A tyrosine on a helix, flanked by polar neighbours, was the landmark of this site. The target was a cupredoxin from the Polyporaceae, and the binder an antibody Fv.

Target sequence: MLGMRVAAAFSTLASAAVAIAQSNTIINVGEISGEPTFWFDPPHVKVTEVNSTVTFVFRKPGNHTVAQSSYAKPCEPLDGGFNSGFFFVDSSSGTGTWNLTITDVNTPIWFYCAQQISEVHCELGMVGVINPPATGDAFDQFVYRANAATTVVYPSTALTGIGAFATAAVGPQ

Starting antibody: VH: QVQLQETGGGLVQPGASMKLSCKASGFSFEHVFIYWVRQRPGQGLEWVAWIYPKIDSMDYNDKVKGRATITRDTSSNTAYLQMSSLTSEDTAVYYCARLHRMDLYWGQGTTVTVSS VL: DIVLTQTPLTLPVSPGQRATISCRASQSLLYDGDNYLQWYQQKPGQPPKLLVYWASKLQSGVPARFSGSGSGTDFTLTIHPVEPEDFATYFCQQEFTPNVTFGGGTKLEIK

Computed backbone of the complex, before any changes:
């Protein structure tokens, strides 16, 4: 995909300004490779341009959220963090979506599923990150911390988080 | 009821290979870190390898890199440790363990003896 | 890998006395208010048993005579009073990263 600095080379060679396209990245909720499971797919993504979007898609059976956490406490809400709300998918439901606009592309945005009825999704590794740190295995360490968590907290729905916001809670596509 | 059962230990000649199995039940095998940890006679504990089965992510202790392979079969909830070029330094009890809430839950271990 | 150094290697004590075991980490295990250091007890022929997690939190079912303290790089397990069933080997263990490591162990022996 050449929507970034390569595209800018075509448009403004005579100017110091480079027009870089905003992007939309899809994260599937509650599946991996099309199979229902307690996971985000992909679980980590890179977003380089401010006001790009991440769209969370809820299409496999389950009941999930996307809530913001800190790196240190994967299964607890970040103070001032976002939460999409729960979206329940069953055999008769349509697809749900939640659109998150990224406003800080320089700080990692960590997130988790807060579902803990029947299974504790976060402790099973249902976590993710937007713009993981460049150092090594940061996502694997985040999953490890989630596995080790002793507390999982349901936050209230919140559309504005740290470094990102949504204009609506999760809902039908 | 969480259970981890190691098998595959026994007497092995130097230079040979071994394959250990860890059969798991009572927890979500795919979604937890599974470890192999060994203990040489009269010695401390030493991690050998870990695997996170959901995404087949793994790492190895530097002492065994290049001759150890950790794998999983999610259909049978089983983790495996295969090691080659065994020496007397590999004689140990090999424990399988899984991480849950800061607790490594340990199996009973399987003993590997590399006779010289 | 994070190196954990335990002292002493062997600790002779009499029942009823206080036992103090130290563990030093090669880097800080403190992150966001939590110390990622555990203490395990191991008796011959048995797998290790968790006593203390996050430096100072007592695992369920472990007697109150066990306690953990310390922060950053320096940690202590205290047993007071020592009971006859406490003669065993004790390990510190870190979970700061998935590449867990263990201290060399301290054998608590009857004096």
């Amino acid at each position: 995909m050449l929507g970034m600095r390569v595209a800018a080379a075509f448009s403004t060679l005579a100017s110091a300004a480079v027009a870089i396209a905003q992007s939309n990245t899809i994260i599937n909720v509650g599946e991996i490779s099309g199979e229902p499971t307690f996971w985000f797919d992909p679980p980590h993504v890179k977003v380089t341009e401010v006001n790009s979007t991440v769209t969370f898609v809820f299409r496999k059976p389950g009941n999930h959220t996307v809530a913001q956490s800190s790196y240190a406490k994967p299964c607890e809400p970040l103070d001032g963090g976002f939460n999409s709300g729960f979206f329940f998918v069953d055999s008769s439901s349509g697809t749900g979506t939640w659109n998150l606009t990224i406003t800080d592309v320089n700080t990692p945005i960590w997130f988790y599923c807060a579902q803990q009825i029947s299974e504790v999704h976060c402790e099973l590794g249902m976590v993710g990150v937007i713009n993981p740190p460049a150092t090594g295995d940061a996502f694997d360490q985040f999953v490890y911390r989630a596995n080790a968590a002793t507390t999982v907290v349901y936050p209230s729905t919140a559309l504005t988080g740290i470094g990102a916001f949504a204009t609506a809670a999760v809902g039908p596509q | 009821q969480v259970q981890l059962q190691e098998t595959g230990g026994g007497l092995v000649q130097p230079g040979a290979s071994m394959k250990l199995s860890c059969k798991a039940s009572g927890f979500s095998f795919e979604h937890v870190f599974i470890y192999w940890v060994r203990q040489r006679p009269g010695q401390g504990l030493e991690w050998v390898a870990w695997i996170y089965p959901k995404i087949d992510s793994m790492d190895y202790n530097d002492k065994v890199k290049g001759r150890a392979t950790i794998t999983r079969d999610t259909s049978s909830n089983t983790a495996y440790l295969q090691m080659s070029s065994l020496t007397s330094e590999d004689t140990a009890v090999y424990y399988c363990a899984r991480l849950h809430r800061m607790d490594l839950y340990w199996g009973q271990g399987t003993t590997v003896t590399v006779s010289s | 890998d994070i190196v954990l150094t335990q002292t002493p290697l062997t600790l002779p004590v009499s029942p009823g006395q206080r036992a103090t075991i130290s563990c030093r980490a090669s880097q800080s295990l403190l992150y966001d208010g939590d110390n990622y250091l555990q203490w395990y007890q191991q008796k011959p022929g048995q797998p290790p048993k968790l006593l203390v997690y996050w430096a100072s939190k007592l695992q369920s079912g472990v007697p109150a005579r066990f306690s953990g303290s310390g922060s950053g790089t320096d940690f202590t397990l205290t047993i007071h009073p020592v009971e006859p069933e406490d003669f065993a080997t004790y390990f510190c263990q870190q979970e700061f990263t998935p590449n867990v490591t263990f201290g060399g162990g301290t054998k608590l022996e009857i004096k």

The structures and every reported effect on binding came from computation, not experiment. I'll mark the antibody's heavy and light chains H: and L:, numbered sequentially along each, and leave target residues unprefixed. Our landmark, Tyr144, met both chains. Each mutant was built on the best design so far, the incumbent, and compared with it.

We begin with H:S28R + L:D32E + L:D34A. H:Ser28 grazed Leu124, L:Asp32 rested on Ala72, and L:Asp34 formed a salt bridge with Lys73. This mutant was thought to leave the antibody less able to bind. The arginine reached Phe38 and Leu124 and paired with Glu119, while the glutamate stayed on Ala72. But alanine could not hold Lys73, a loss that may have outweighed those gains.

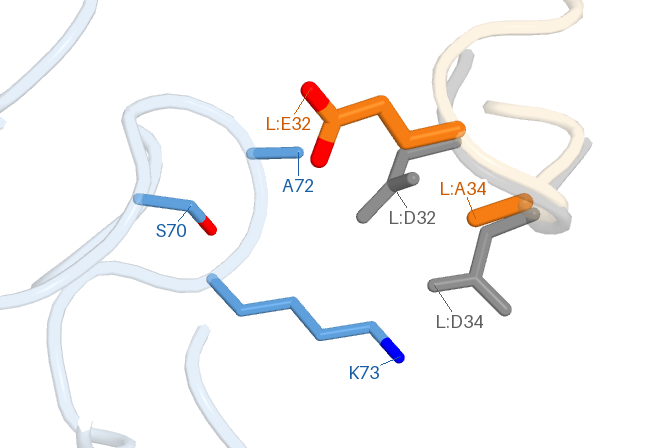
L:D32E + L:D34A near Ala72 and Lys73, with old side chains gray, new ones orange and the target blue. Dashes in these pictures mark polar contacts in a single prediction; the text counts only contacts that most of the models share.

Next came H:F33L + H:R101K + L:Y31G. H:Phe33 lay against Val143, Tyr144 and Asn147; H:Arg101 paired with Glu123 and touched Thr150; L:Tyr31 covered Tyr71, Ala72 and Arg145. With these mutations, the modelled grip was far worse. No reliable binding arrangement emerged. Removing aromatic rings from both chains plausibly cost too much packing, though the blame could not be assigned.

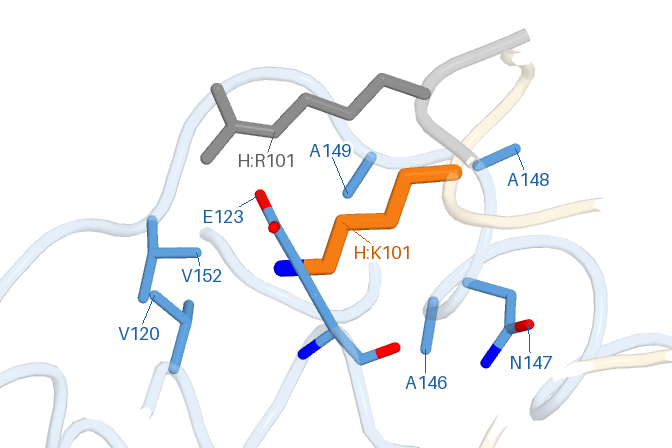
H:R101K near Glu123 and Asn147, with the mutant overlaid on the earlier pose.

H:E30L changed a CDR-H1 glutamate that had no lasting contact with the target. Taken alone, it was predicted to bind more tightly than the incumbent. Leucine settled against Pro36, and a nonpolar partner for that ring apparently made up for H:Lys54 losing its hydrogen bond to Thr37. This became the incumbent.

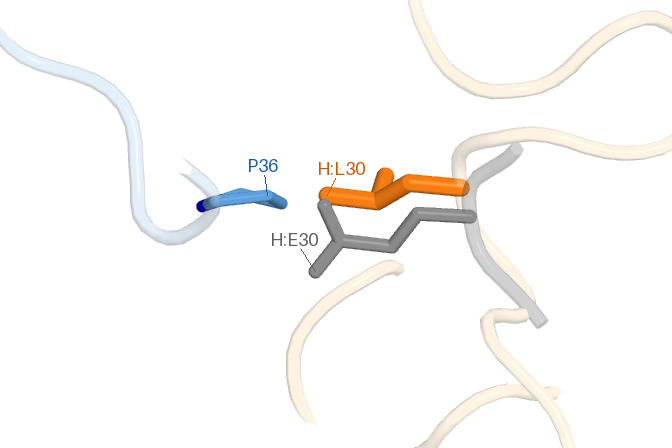
H:E30L beside Pro36.

In H:K54Q + H:R101Q, two positive charges went. H:Lys54, in CDR-H2, now paired with Glu31 and lay on Trp39; H:Arg101, in CDR-H3, paired with Glu123 and engaged Thr150. The combination appeared, in the model, to disfavor binding strongly. H:Gln54 touched Ile32 and Trp39 and hydrogen-bonded to Thr37, but H:Gln101 kept only its packing on Thr150. Leaving both glutamates without these partners was the likely cost.

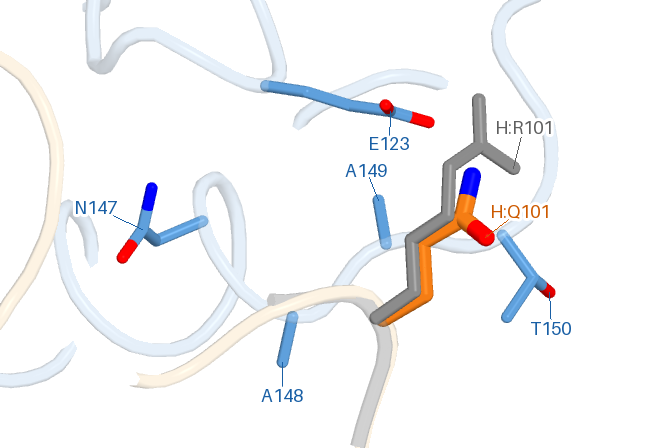
H:R101Q near Glu123 and Thr150.

Then consider H:V32N + H:S57R + L:D32R. H:Val32 brushed Asn147, H:Ser57 hydrogen-bonded to Asp140, and L:Asp32 sat on Ala72. The expected effect on affinity was severely detrimental. The asparagine still only brushed Asn147, while H:Arg57 paired with Asp137 and Asp140, and L:Arg32 with Glu76. Meanwhile, H:Phe33 lost Asn147 and H:Leu99 lost Tyr144. Perhaps the new salt bridges came at the expense of the central fit.

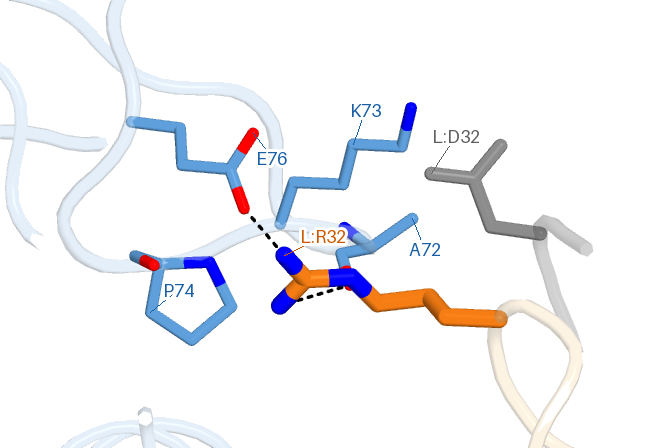
L:D32R near Ala72, Lys73 and Glu76.

H:K54Q + H:M102Q replaced the lysine that met Glu31 and Trp39, along with a CDR-H3 methionine resting on Ala148. This mutant was computed to be less able to bind. H:Gln54 kept only Trp39. H:Gln102 traded packing for a hydrogen bond to the backbone of Ala148, and H:Leu99 lost that alanine too. Its methyl group probably preferred nonpolar company, although the missing salt bridge could also have mattered.

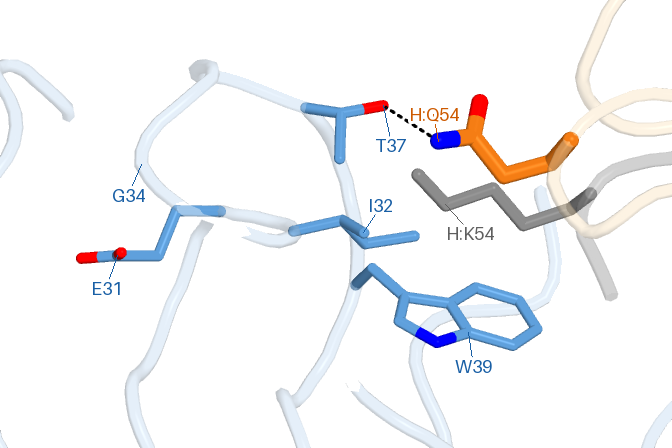
H:K54Q near Glu31 and Trp39.

H:H31Y + H:K54Q paired the same lysine mutation with one in CDR-H1. H:His31 nestled among Pro36, Phe38, Trp39 and Leu124, with hydrogen bonds to Leu124's backbone and, through its own backbone, to Asn147. The predicted grip was far worse, and the model found no trustworthy placement. Tyrosine may have been too large for the histidine's niche, but it was not tested separately.

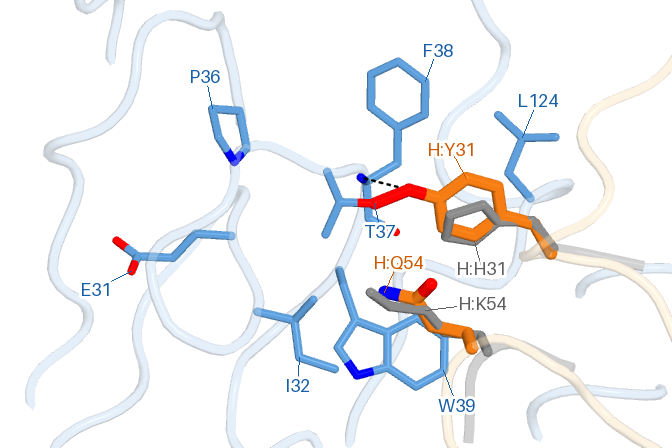
H:H31Y + H:K54Q near Phe38, Trp39 and Leu124.

What about H:K54Q by itself, replacing the partner of Glu31 and Trp39? Taken alone, it was expected to bind less tightly than the incumbent. Glutamine packed on Ile32 and Trp39 and hydrogen-bonded to Thr37, but the salt bridge vanished, as did the backbone bond from L:Phe96 to Gln141. In this setting the charge seemed worth keeping. The penalty was milder than with H:R101Q or H:H31Y added, suggesting that each had done harm of its own.

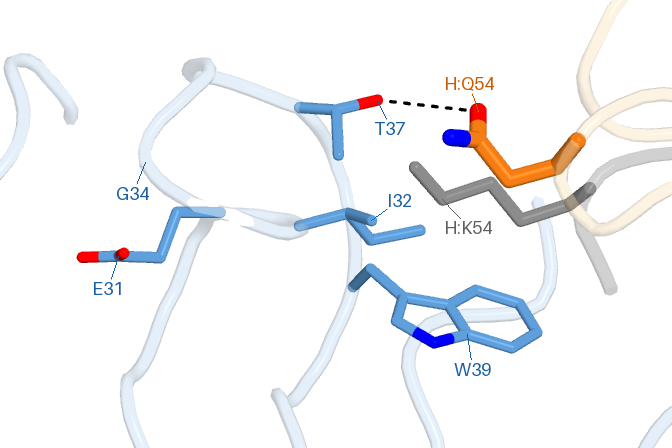
H:K54Q near Glu31, Ile32, Thr37 and Trp39.

Now take H:V32H + H:Y52F. The valine just skimmed Asn147, while the CDR-H2 tyrosine lay on Trp39 and Val143 and hydrogen-bonded to Leu124's backbone. Together, these mutations appeared to favor modelled binding strongly. Histidine packed on Leu124, and phenylalanine kept the ring contacts without the hydrogen bond. Elsewhere, L:Asp32 gained a salt bridge and a backbone bond to Lys73, and L:Trp54 reached Thr150. The whole antibody may have seated better, though neither mutation could be credited separately. Both joined H:E30L in the incumbent.

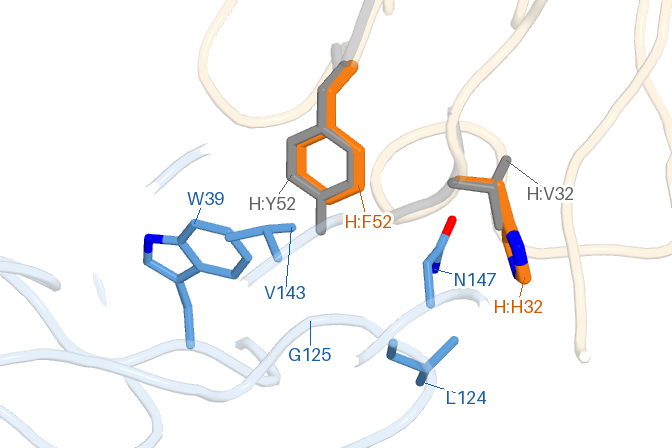
H:V32H + H:Y52F near Trp39, Leu124 and Val143.

H:M102Q then came up alone. The methionine now both packed on Ala148 and shared a backbone hydrogen bond with it. The predicted effect on affinity was detrimental. Glutamine lost Ala148 and merely grazed Thr150, while the bonds from H:Phe33 to Asn147 and from H:Arg101 to Thr150 disappeared. Again, a nonpolar side chain seemed better suited to the end of this helix.

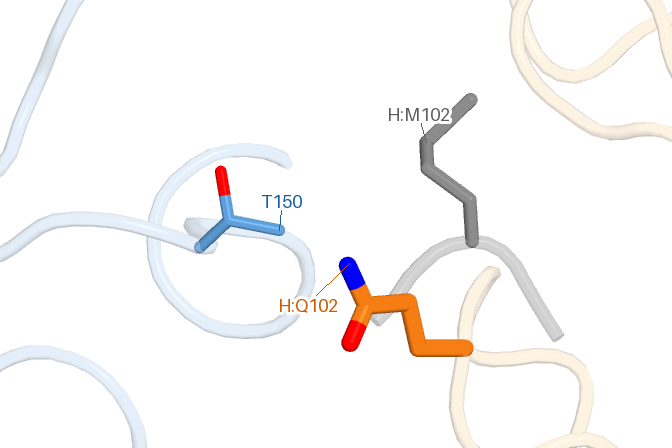
H:M102Q near Thr150, with the previous binder overlaid on the new pose.

H:I55V trimmed one carbon from a CDR-H2 isoleucine lying on Trp39. It was thought, on computed grounds, to leave the antibody less able to bind. Valine still touched Trp39, H:Lys54 picked up Ile32, and L:Trp54 lost Thr150. Thinner coverage of the tryptophan was possible, but the contacts offered no clear explanation.

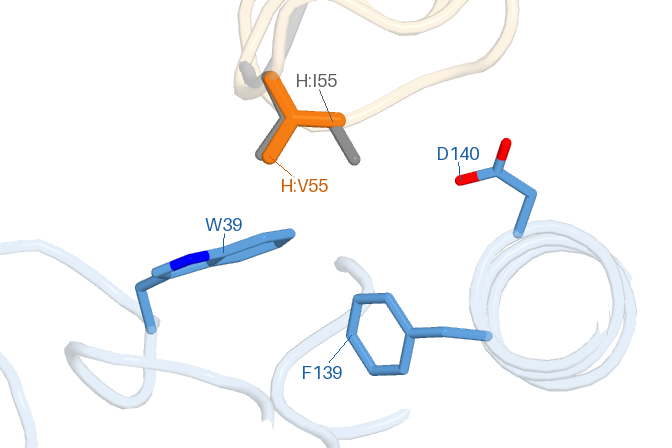
H:I55V beside Trp39.

H:H32Y + H:R101K altered the histidine on Leu124 and the arginine spanning Glu123, Asn147 and Thr150. With this pair, the expected grip was far worse. Tyrosine still touched Leu124, and lysine kept the salt bridge and the backbone bond to Asn147. But it lost Thr150, H:Met102 lost its bond to Ala148, and L:Asp32 let go of Lys73. Preserving the charge was apparently not enough, though the larger ring may have shared the blame.

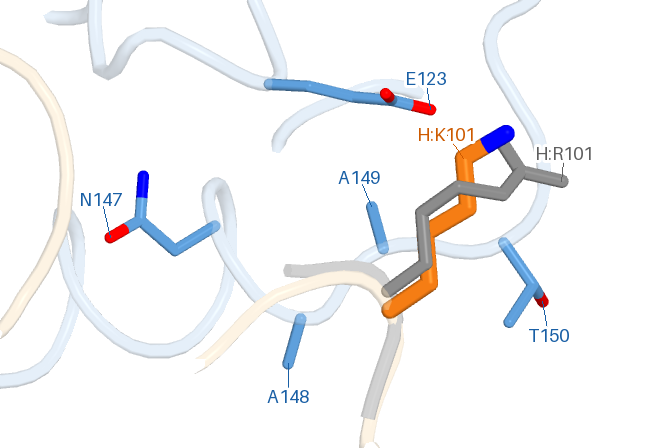
H:R101K near Glu123, Asn147 and Thr150.

H:F33V + L:T97Y changed the ring lying on Val143, Tyr144 and Asn147, and a CDR-L3 threonine at the fringe of Gln141 and Tyr144. This mutant was predicted to bind far less tightly than the incumbent. No dependable complex emerged. As with the earlier leucine, losing H:Phe33 may have left the helix poorly covered, although the new tyrosine might also have crowded it.

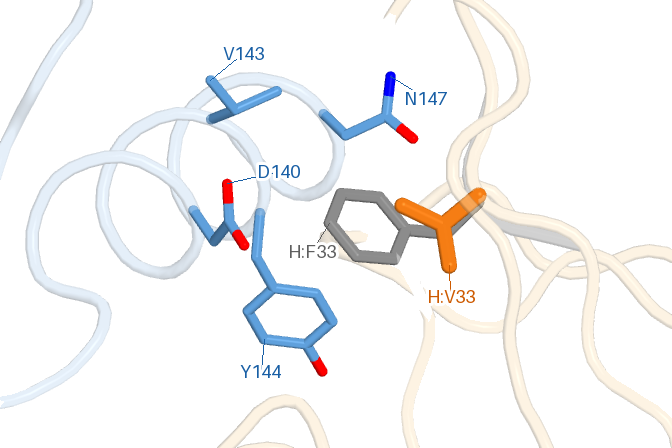
H:F33V near Val143, Tyr144 and Asn147, with the mutant overlaid on the earlier pose.

Then came H:K54Q + H:R101Q + L:E95M. By now H:Lys54 touched only Trp39, H:Arg101 still spanned Glu123, Asn147 and Thr150, and L:Glu95, in CDR-L3, packed on and hydrogen-bonded to Tyr144. Together, the mutations appeared to favor computed binding, and they were carried forward. H:Gln54 added Ile32. H:Gln101 hydrogen-bonded to Glu123 while keeping Thr150 packing and the Asn147 backbone bond. L:Met95 retained only a backbone bond to Tyr144, and L:Thr97 gained one.

Why did the glutamines fare differently this time? Plausibly, the lysine had no salt bridge left to lose, and Glu123 kept a partner. Removing the charge of L:Glu95 may also have helped, but no mutant isolated it.

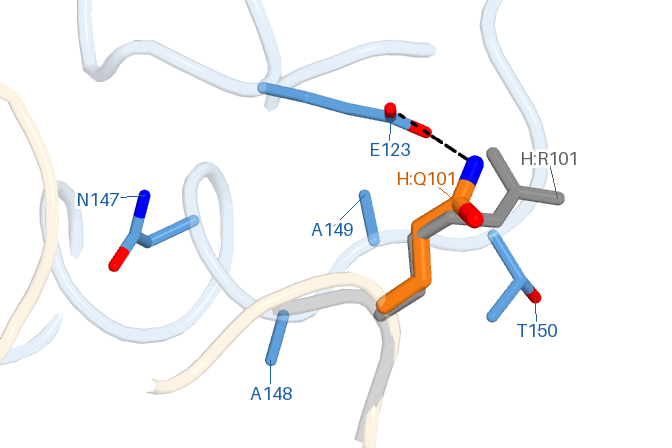
H:R101Q near Glu123, Asn147 and Thr150.

That left the overall best, H:E30L + H:V32H + H:Y52F + H:K54Q + H:R101Q + L:E95M, with a confidently modelled interface and far better predicted binding than the start.

Final antibody: VH: QVQLQETGGGLVQPGASMKLSCKASGFSFLHHFIYWVRQRPGQGLEWVAWIFPQIDSMDYNDKVKGRATITRDTSSNTAYLQMSSLTSEDTAVYYCARLHQMDLYWGQGTTVTVSS VL: DIVLTQTPLTLPVSPGQRATISCRASQSLLYDGDNYLQWYQQKPGQPPKLLVYWASKLQSGVPARFSGSGSGTDFTLTIHPVEPEDFATYFCQQMFTPNVTFGGGTKLEIK

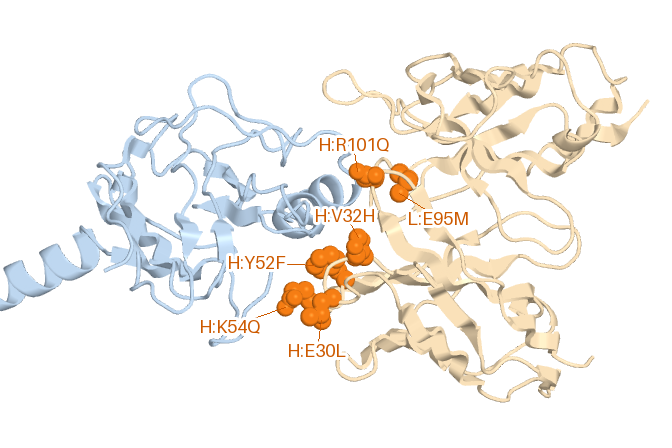
The final complex, with the target pale blue, the binder pale orange and mutated side chains as orange spheres.

So what did this target want? The predictions favored an aromatic H:Phe33 against the Tyr144 helix, nonpolar H:Leu99 and H:Met102 around Ala148, and CDR-L3 backbone bonds to Gln141 and Tyr144. They favored H:Phe52 and H:Ile55 on Trp39, compact histidines at H:31 and H:32 beside Leu124, leucine at H:30, and light-chain aspartates facing Lys73. At H:101, they favored a long polar side chain reaching both Glu123 and Thr150, though glutamine there and at H:54 succeeded only in the final combination.

They argued against shrinking H:Ile55 or putting glutamine at H:102 and, less certainly because those mutations came in groups, against shrinking H:Phe33 or enlarging either histidine. Above all, they gave no support to adding salt bridges at the rim while giving up established contacts.